# Fitting a nanobody to an RCK domain

A lone tyrosine stands out among the aliphatic and polar side chains of this binding site, which lies mostly on the strands of an RCK C-terminal domain-containing protein from Archangium gephyra. All structures and binding outcomes here are computed, not measured.

Target: MQSSTELPNGYALAELRVPEHAAGKSLQELRLRQTHGLNVVAIQHRGVVNEPIPEAMLCAGEVLLVAGRGERVAALARLWDPER

Starting nanobody: QVQLVESGGGSVQAGGSLRLSCAASGSIFGILFMGWYRQAPGKQRELVAAIRSDGVSYYADFVKGRFTISRDNAKNTVYLQMNSLKPEDTAVYYCKAFVLEAPGSPDFTYYWGQGTQVTVSS

A model of the two together, with the target as the first chain:
């Protein structure tokens, strides 16, 4: 998790780096909203911030800007920890 | 329901400036993220700049240094100051907001504005 900020009512906005084990999947395949309760707001790739395209394949090292409940953000950050 | 109303678009010569505004109104518990997107003819819509509720901002690489995003939380309004405009900045500019309409909801609702035309001539 690159950064996070608390929002009202227990929501958080965070930057999560795509780990190698999630690379090669699309946002659609990851099902972050349905499975983790997180909305992807933007993708940063090589310093360029772009709109998330559901079908586009993610690359390792891309950074997702996500919003959701703080506990859900923290849970995904743990799953995406490079030391796992 | 939430409405986003853009203003400030228009025609300007290269090197000029424009300031876009986007005001959000309606049933708003919180706005978590607001951004400006643009779409030129024949191109994909792309993020230009975005700002979080805490004031942290992001810029696409092609506009960094020329544009500044800001927000007025009391007015639920986001601004885009565009300086040193180039003909390639010609596009329809859209405001997008991620809105929490009710406390405790697991989902956000996002809204788009109708868009405002920016035209930069040589």
């Amino acid at each position: 998790m690159q950064s996070s900020t608390e929002l009202p009512n227990g929501y958080a906005l965070a930057e999560l780096r795509v780990p190698e084990h999630a690379a090669g999947k699309s946002l659609q395949e990851l099902r972050l909203r349905q499975t983790h309760g997180l909305n992807v707001v933007a993708i940063q790739h090589r310093g360029v911030v772009n709109e998330p395209i559901p079908e586009a394949m993610l690359c390792a090292g891309e950074v997702l800007l996500v919003a959701g409940r703080g506990e859900r953000v923290a849970a995904l950050a743990r799953l995406w920890d490079p030391e796992r | 329901q939430v409405q986003l109303v853009e203003s400030g678009g228009g025609s300007v010569q290269a090197g000029g400036s424009l300031r876009l505004s986007c005001a959000a109104s309606g049933s708003i518990f919180g706005i978590l993220f607001m951004g400006w997107y643009r779409q030129a003819p024949g191109k994909q819509r792309e993020l230009v700049a975005a700002i979080r509720s805490d004031g942290v901002s992001y810029y696409a690489d092609f506009v960094k240094g020329r544009f500044t995003i800001s927000r007025d939380n009391a007015k639920n309004t986001v601004y885009l100051q565009m300086n040193s405009l180039k003909p390639e900045d010609t596009a329809v500019y859209y405001c997008k907001a991620f809105v929490l309409e009710a406390p405790g909801s697991p989902d956000f609702t996002y809204y788009w504005g109708q868009g405002t035309q920016v035209t930069v001539s040589s």

Numbering is sequential along each chain, not an antibody scheme. Mutations are always in the binder, and each variant is compared with its parent, the best design so far.

## The loops over the strands

Binder Arg52 in CDR2 hydrogen-bonds to target Thr5 and rests on Leu13, while Pro106 in CDR3 grazes target Tyr11. Would R52L/P106I be a gain or a loss for binding?

A predicted loss, with no reliable placement on the target. Leucine cannot replace arginine's hydrogen bond, though losing proline may also loosen CDR3.

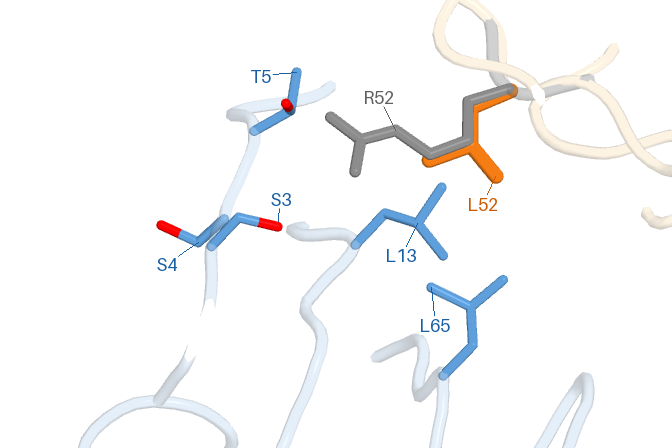
R52L laid onto the parent's pose, with the old side chain gray, the new one orange, and target residues including Thr5 and Leu13 blue. Here and below, any dashes link polar atoms that lie close in one sampled model; only those that persist from model to model count as bonds in the text.

Is the binder improved by L32I/L100Y, at leucines in CDR1 and CDR3 that contact target Leu7 and Tyr11, respectively?

Apparently not; predicted binding is about the same. Both contacts survive, Ile32 adds target Leu13, and Tyr100 adds target Pro8, so extra contact need not help.

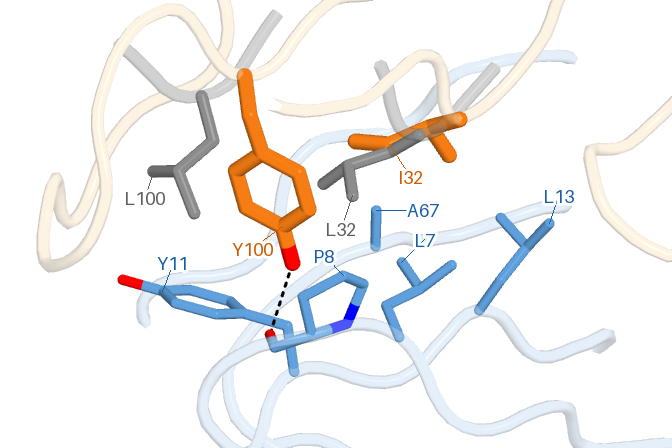
L32I/L100Y beside target Leu7, Pro8, Tyr11 and Leu13.

In CDR3, Ser105 makes a backbone hydrogen bond to target Tyr11, and Phe108 lies against target Tyr11 and Ala67. Assume S105D/F108Y is introduced. Is binding predicted to drop?

Yes, and the binding geometry becomes uncertain. The added charge or hydroxyl may be costly to bury.

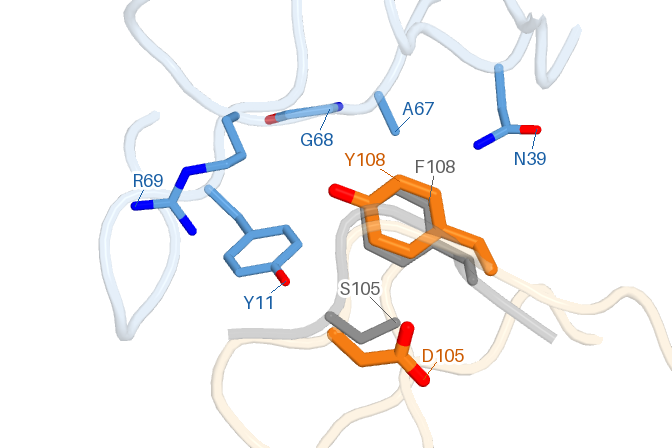
S105D/F108Y near target Tyr11, Ala67 and Arg69.

Would Y59F/F108W be a gain or a loss, enlarging that same phenylalanine and changing a CDR2 tyrosine that brushes target Val49?

A computed loss, without a dependable pose. Both larger rings at 108 accompany setbacks, suggesting limited room, but neither is tested alone.

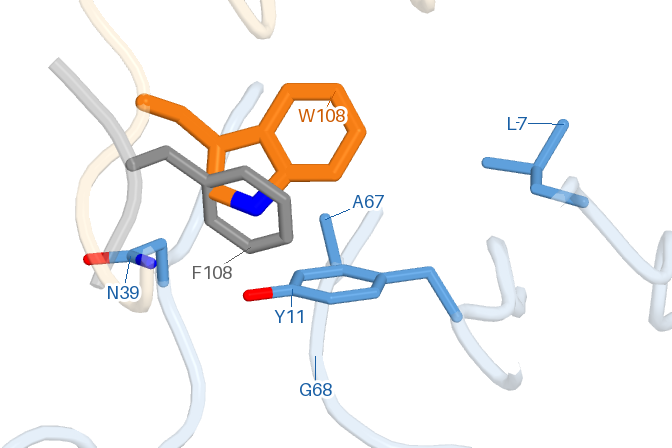
F108W among target Tyr11, Asn39 and Ala67.

Binder Asp54 hydrogen-bonds to target Thr5, Phe98 covers target Val41, and Asp107 forms a salt bridge with target Arg33. Does D54N/F98M/D107W improve the binder?

It appears not; modelled binding worsens and no clear complex emerges. Tryptophan cannot keep the salt bridge, although any of the mutations could be responsible.

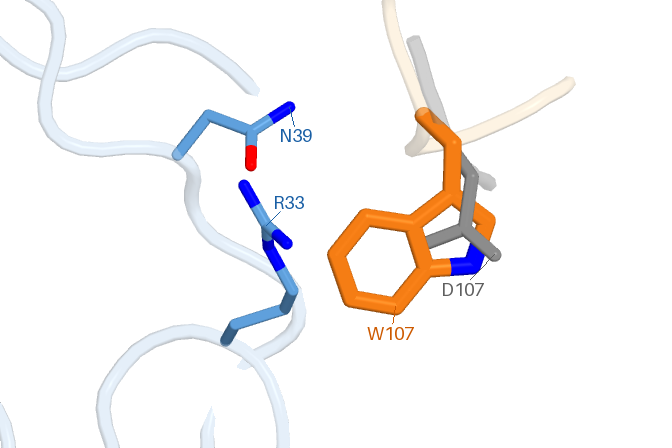
D107W near target Arg33 and Asn39.

Tyr58 in CDR2 hydrogen-bonds to target Glu15 and leans on Val49 and Leu65. Suppose D54S/Y58T/S105K replaces it, along with the partners of target Thr5 and Tyr11. Is binding expected to fall?

Yes, and the docking is unreliable. Threonine is probably too short to span the tyrosine's contacts, but its effect is not isolated.

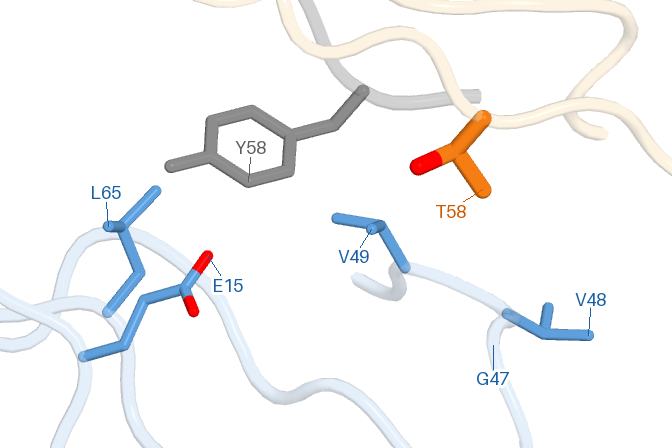
Y58T facing target Glu15, Val49 and Leu65.

## Around target Leu7, Tyr11 and Val41

Would L32V/L100H, at the leucines touching target Leu7 and Tyr11, be a gain or a loss?

A predicted loss, with no settled pose. Since isoleucine and tyrosine are tolerated here, the smaller valine or more polar histidine may cover this nonpolar patch too poorly.

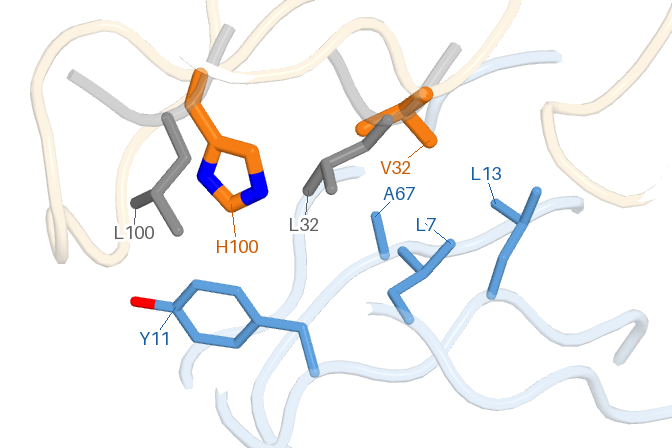
L32V/L100H beside target Leu7 and Tyr11.

Binder Leu32 meets target Leu7, Pro106 skims target Tyr11, and Tyr110 has no lasting contact. Is the binder improved by L32I/P106D/Y110H?

It appears so in the model, and this becomes the parent. Ile32 keeps its contact, His110 stays uninvolved, and Asp106 forms a salt bridge with target Arg69. That charge pair is a plausible but unproven cause.

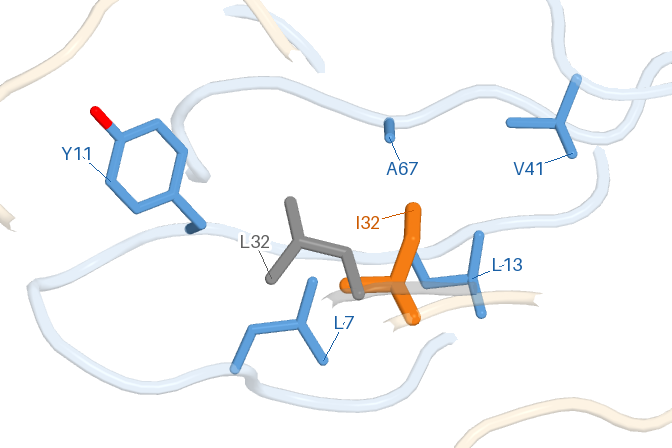
L32I among target Leu7, Leu13 and Ala67.

Phe33 in CDR1 sits on target Val41 and Leu65, and binder Ser105 retains its backbone bond to target Tyr11. With F33L/S105R, is binding predicted to drop?

No, it is predicted to stay level, and the parent is kept. Those contacts persist, and binder Tyr58 also reaches target Gln44. Leucine apparently supplies enough nonpolar surface, and a backbone bond can survive a new side chain.

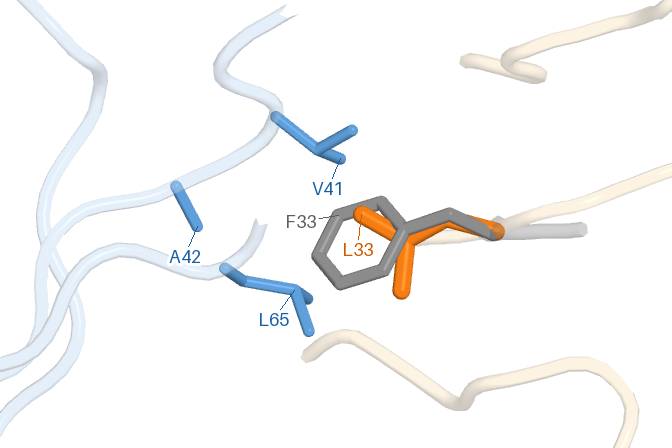
F33L against target Val41, Ala42 and Leu65.

Gly30 in CDR1 has no stable partner, and Ser53 in CDR2 only grazes target Leu7. Would G30V/S53A be a gain or a loss?

A computed gain, and both are carried forward. Val30 meets target Pro8, binder Phe33 adds target Ala42, and Ala53 remains marginal. Valine covering the proline ring may explain it, though alanine could contribute.

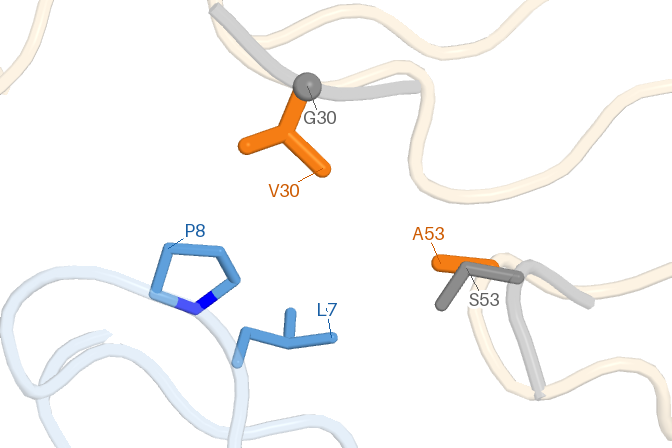
G30V/S53A beside target Leu7 and Pro8.

## The CDR2 and CDR3 flanks

Binder Tyr59 now makes no consistent target contact. Is the design improved by Y59V?

It appears so, with a large predicted gain, and it becomes the parent. Val59 also stays off the target, so local contacts do not explain this. Elsewhere, framework Tyr37 and Leu47 gain hydrogen bonds involving backbone atoms with target Glu51 and Asn50, respectively. Binder Asp106 regains its bridge to target Arg69, while Asp107 loses target Arg33. Valine favors strands and may subtly reseat the framework.

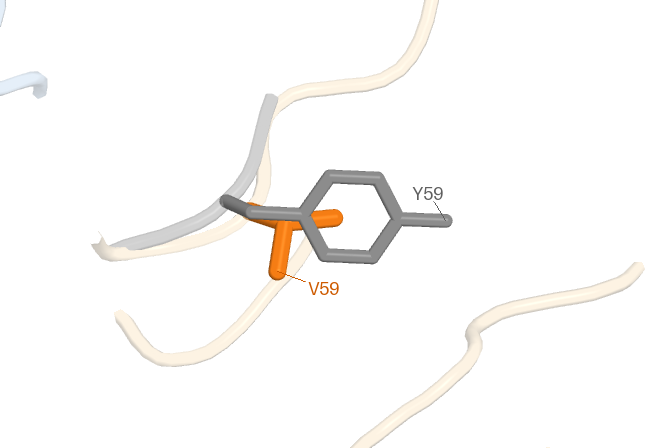
Y59V, with no target residue close enough to draw.

Binder Tyr58 bonds to target Glu15 and covers Val49 and Leu65, while Lys96 in CDR3 pairs with target Glu51. Assume Y58W/K96H is introduced. Is binding predicted to drop?

Yes, steeply, leaving no trustworthy pose. Both glutamates probably lose partners, since tryptophan lacks the hydroxyl and histidine is shorter than lysine and mostly neutral.

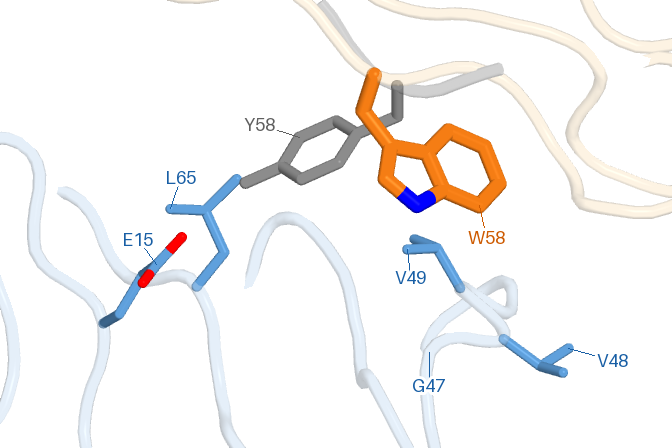
Y58W near target Glu15, Val49 and Leu65.

Would A53R/Y58W be a gain or a loss, changing that tyrosine along with an alanine that brushes target Leu7 and Leu13?

A large predicted loss. Arg53 lies against target Leu7, while Trp58 keeps target Val49 but loses Glu15 and Leu65. The binder's new framework hydrogen bonds and Val30 contact disappear, though Asp107 recovers its salt bridge. Both Trp58 variants fare badly, which points toward the tryptophan without isolating it.

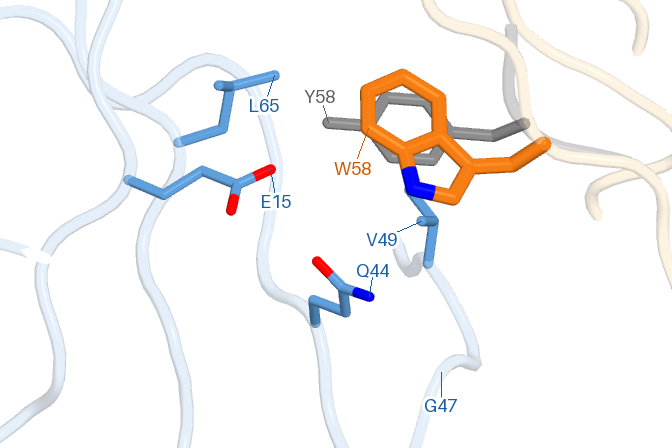
Y58W among target Glu15, Gln44, Val49 and Leu65.

In CDR3, Phe98 presses on target Asn39 and Val41, and Leu100 on target Tyr11. Does F98S/L100M improve the binder?

It appears not; modelled binding is far worse. Met100 holds its contact, but Ser98 scarcely reaches target Val41. Binder Tyr37, Leu47 and Gly104 lose hydrogen bonds, while Lys96, Asp106 and Asp107 gain polar contacts. These seemingly cannot make up for the missing ring.

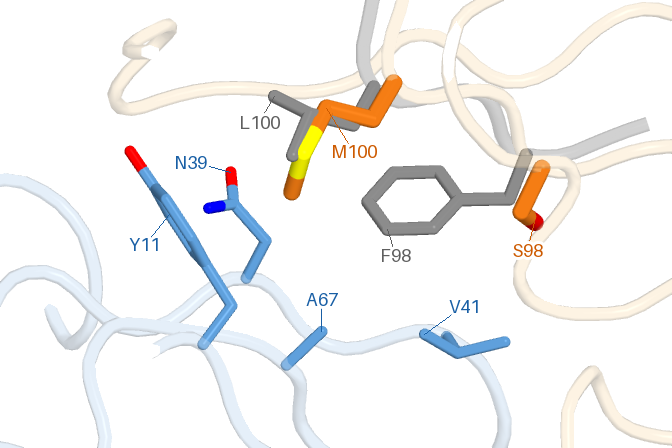
F98S/L100M beside target Tyr11, Asn39 and Val41.

Neither Val56 in CDR2 nor Thr109 in CDR3 steadily touches the target. With V56I/T109G, is binding expected to fall?

No, it is predicted to rise, and both are kept. Neither new residue makes steady contact, but binder Ile32 gains target Ala67, Asp106 trades target Arg69 for a backbone hydrogen bond to Tyr11, and Phe108 leaves target Ala67 and Gly68. Glycine may let CDR3 settle differently, though the cause is unresolved.

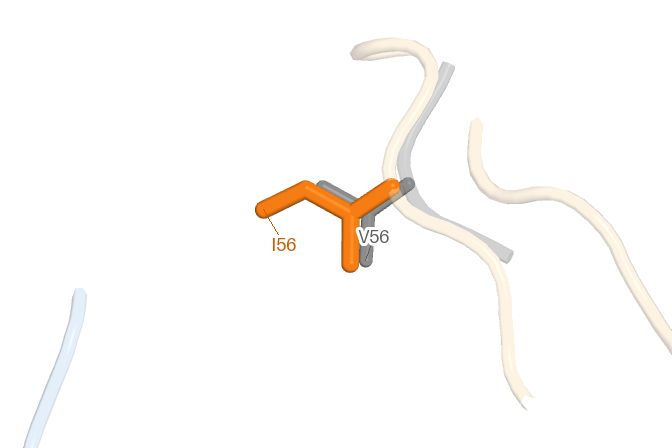
V56I, with no target residue near enough to show.

Binder Arg52 now lies across target Leu13 and Leu65 and forms a salt bridge with Glu15, while Ser105 only skims target Tyr11. Would R52T/S105R be a gain or a loss?

A large computed loss, without a credible pose. S105R is tolerated in an earlier variant, so the likelier cause is losing the reach and charge of Arg52.

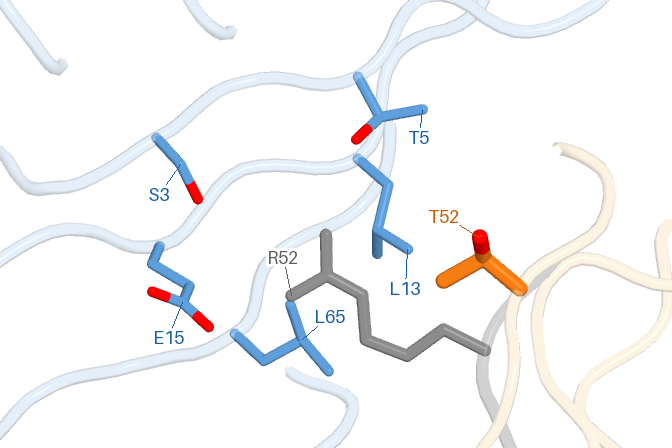
R52T facing target Leu13, Glu15 and Leu65.

## The whole interface

The best design carries G30V/L32I/S53A/V56I/Y59V/P106D/T109G/Y110H. Its interface is confidently modelled, and its predicted binding is far better than the starting nanobody's.

Final nanobody: QVQLVESGGGSVQAGGSLRLSCAASGSIFVIIFMGWYRQAPGKQRELVAAIRADGISYVADFVKGRFTISRDNAKNTVYLQMNSLKPEDTAVYYCKAFVLEAPGSDDFGHYWGQGTQVTVSS

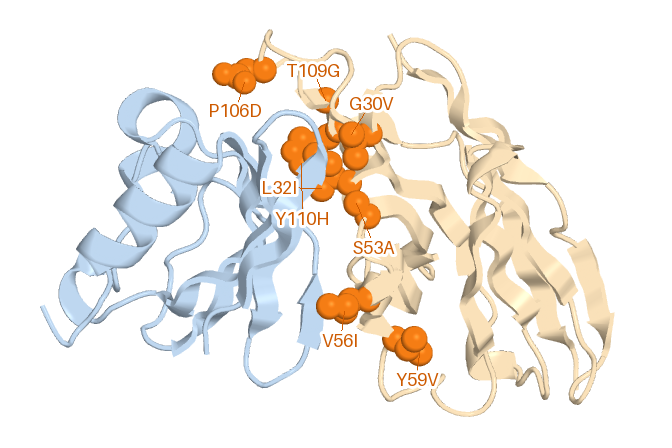
The final complex, with the target pale blue, the binder pale orange, and side chains that differ from the start as orange spheres.

The predictions favor a nonpolar center. Binder Val30 and Ile32 cover target Pro8 and Leu7, phenylalanine or leucine at 33 joins Phe98 over target Val41, and Leu100 and Phe108 meet target Tyr11, which also takes hydrogen bonds from the CDR3 backbone.

Around that center, they favor matched polar partners: Arg52 and Tyr58 for target Glu15, Asp54 for target Thr5, and Tyr37 and Lys96 for target Glu51. Away from direct contact, they favor valine at 59, and Ile56 together with Gly109.

With the caution that these mutations come in combinations, the predictions argue against shortening Arg52, replacing Tyr58 or Phe98, and enlarging Phe108.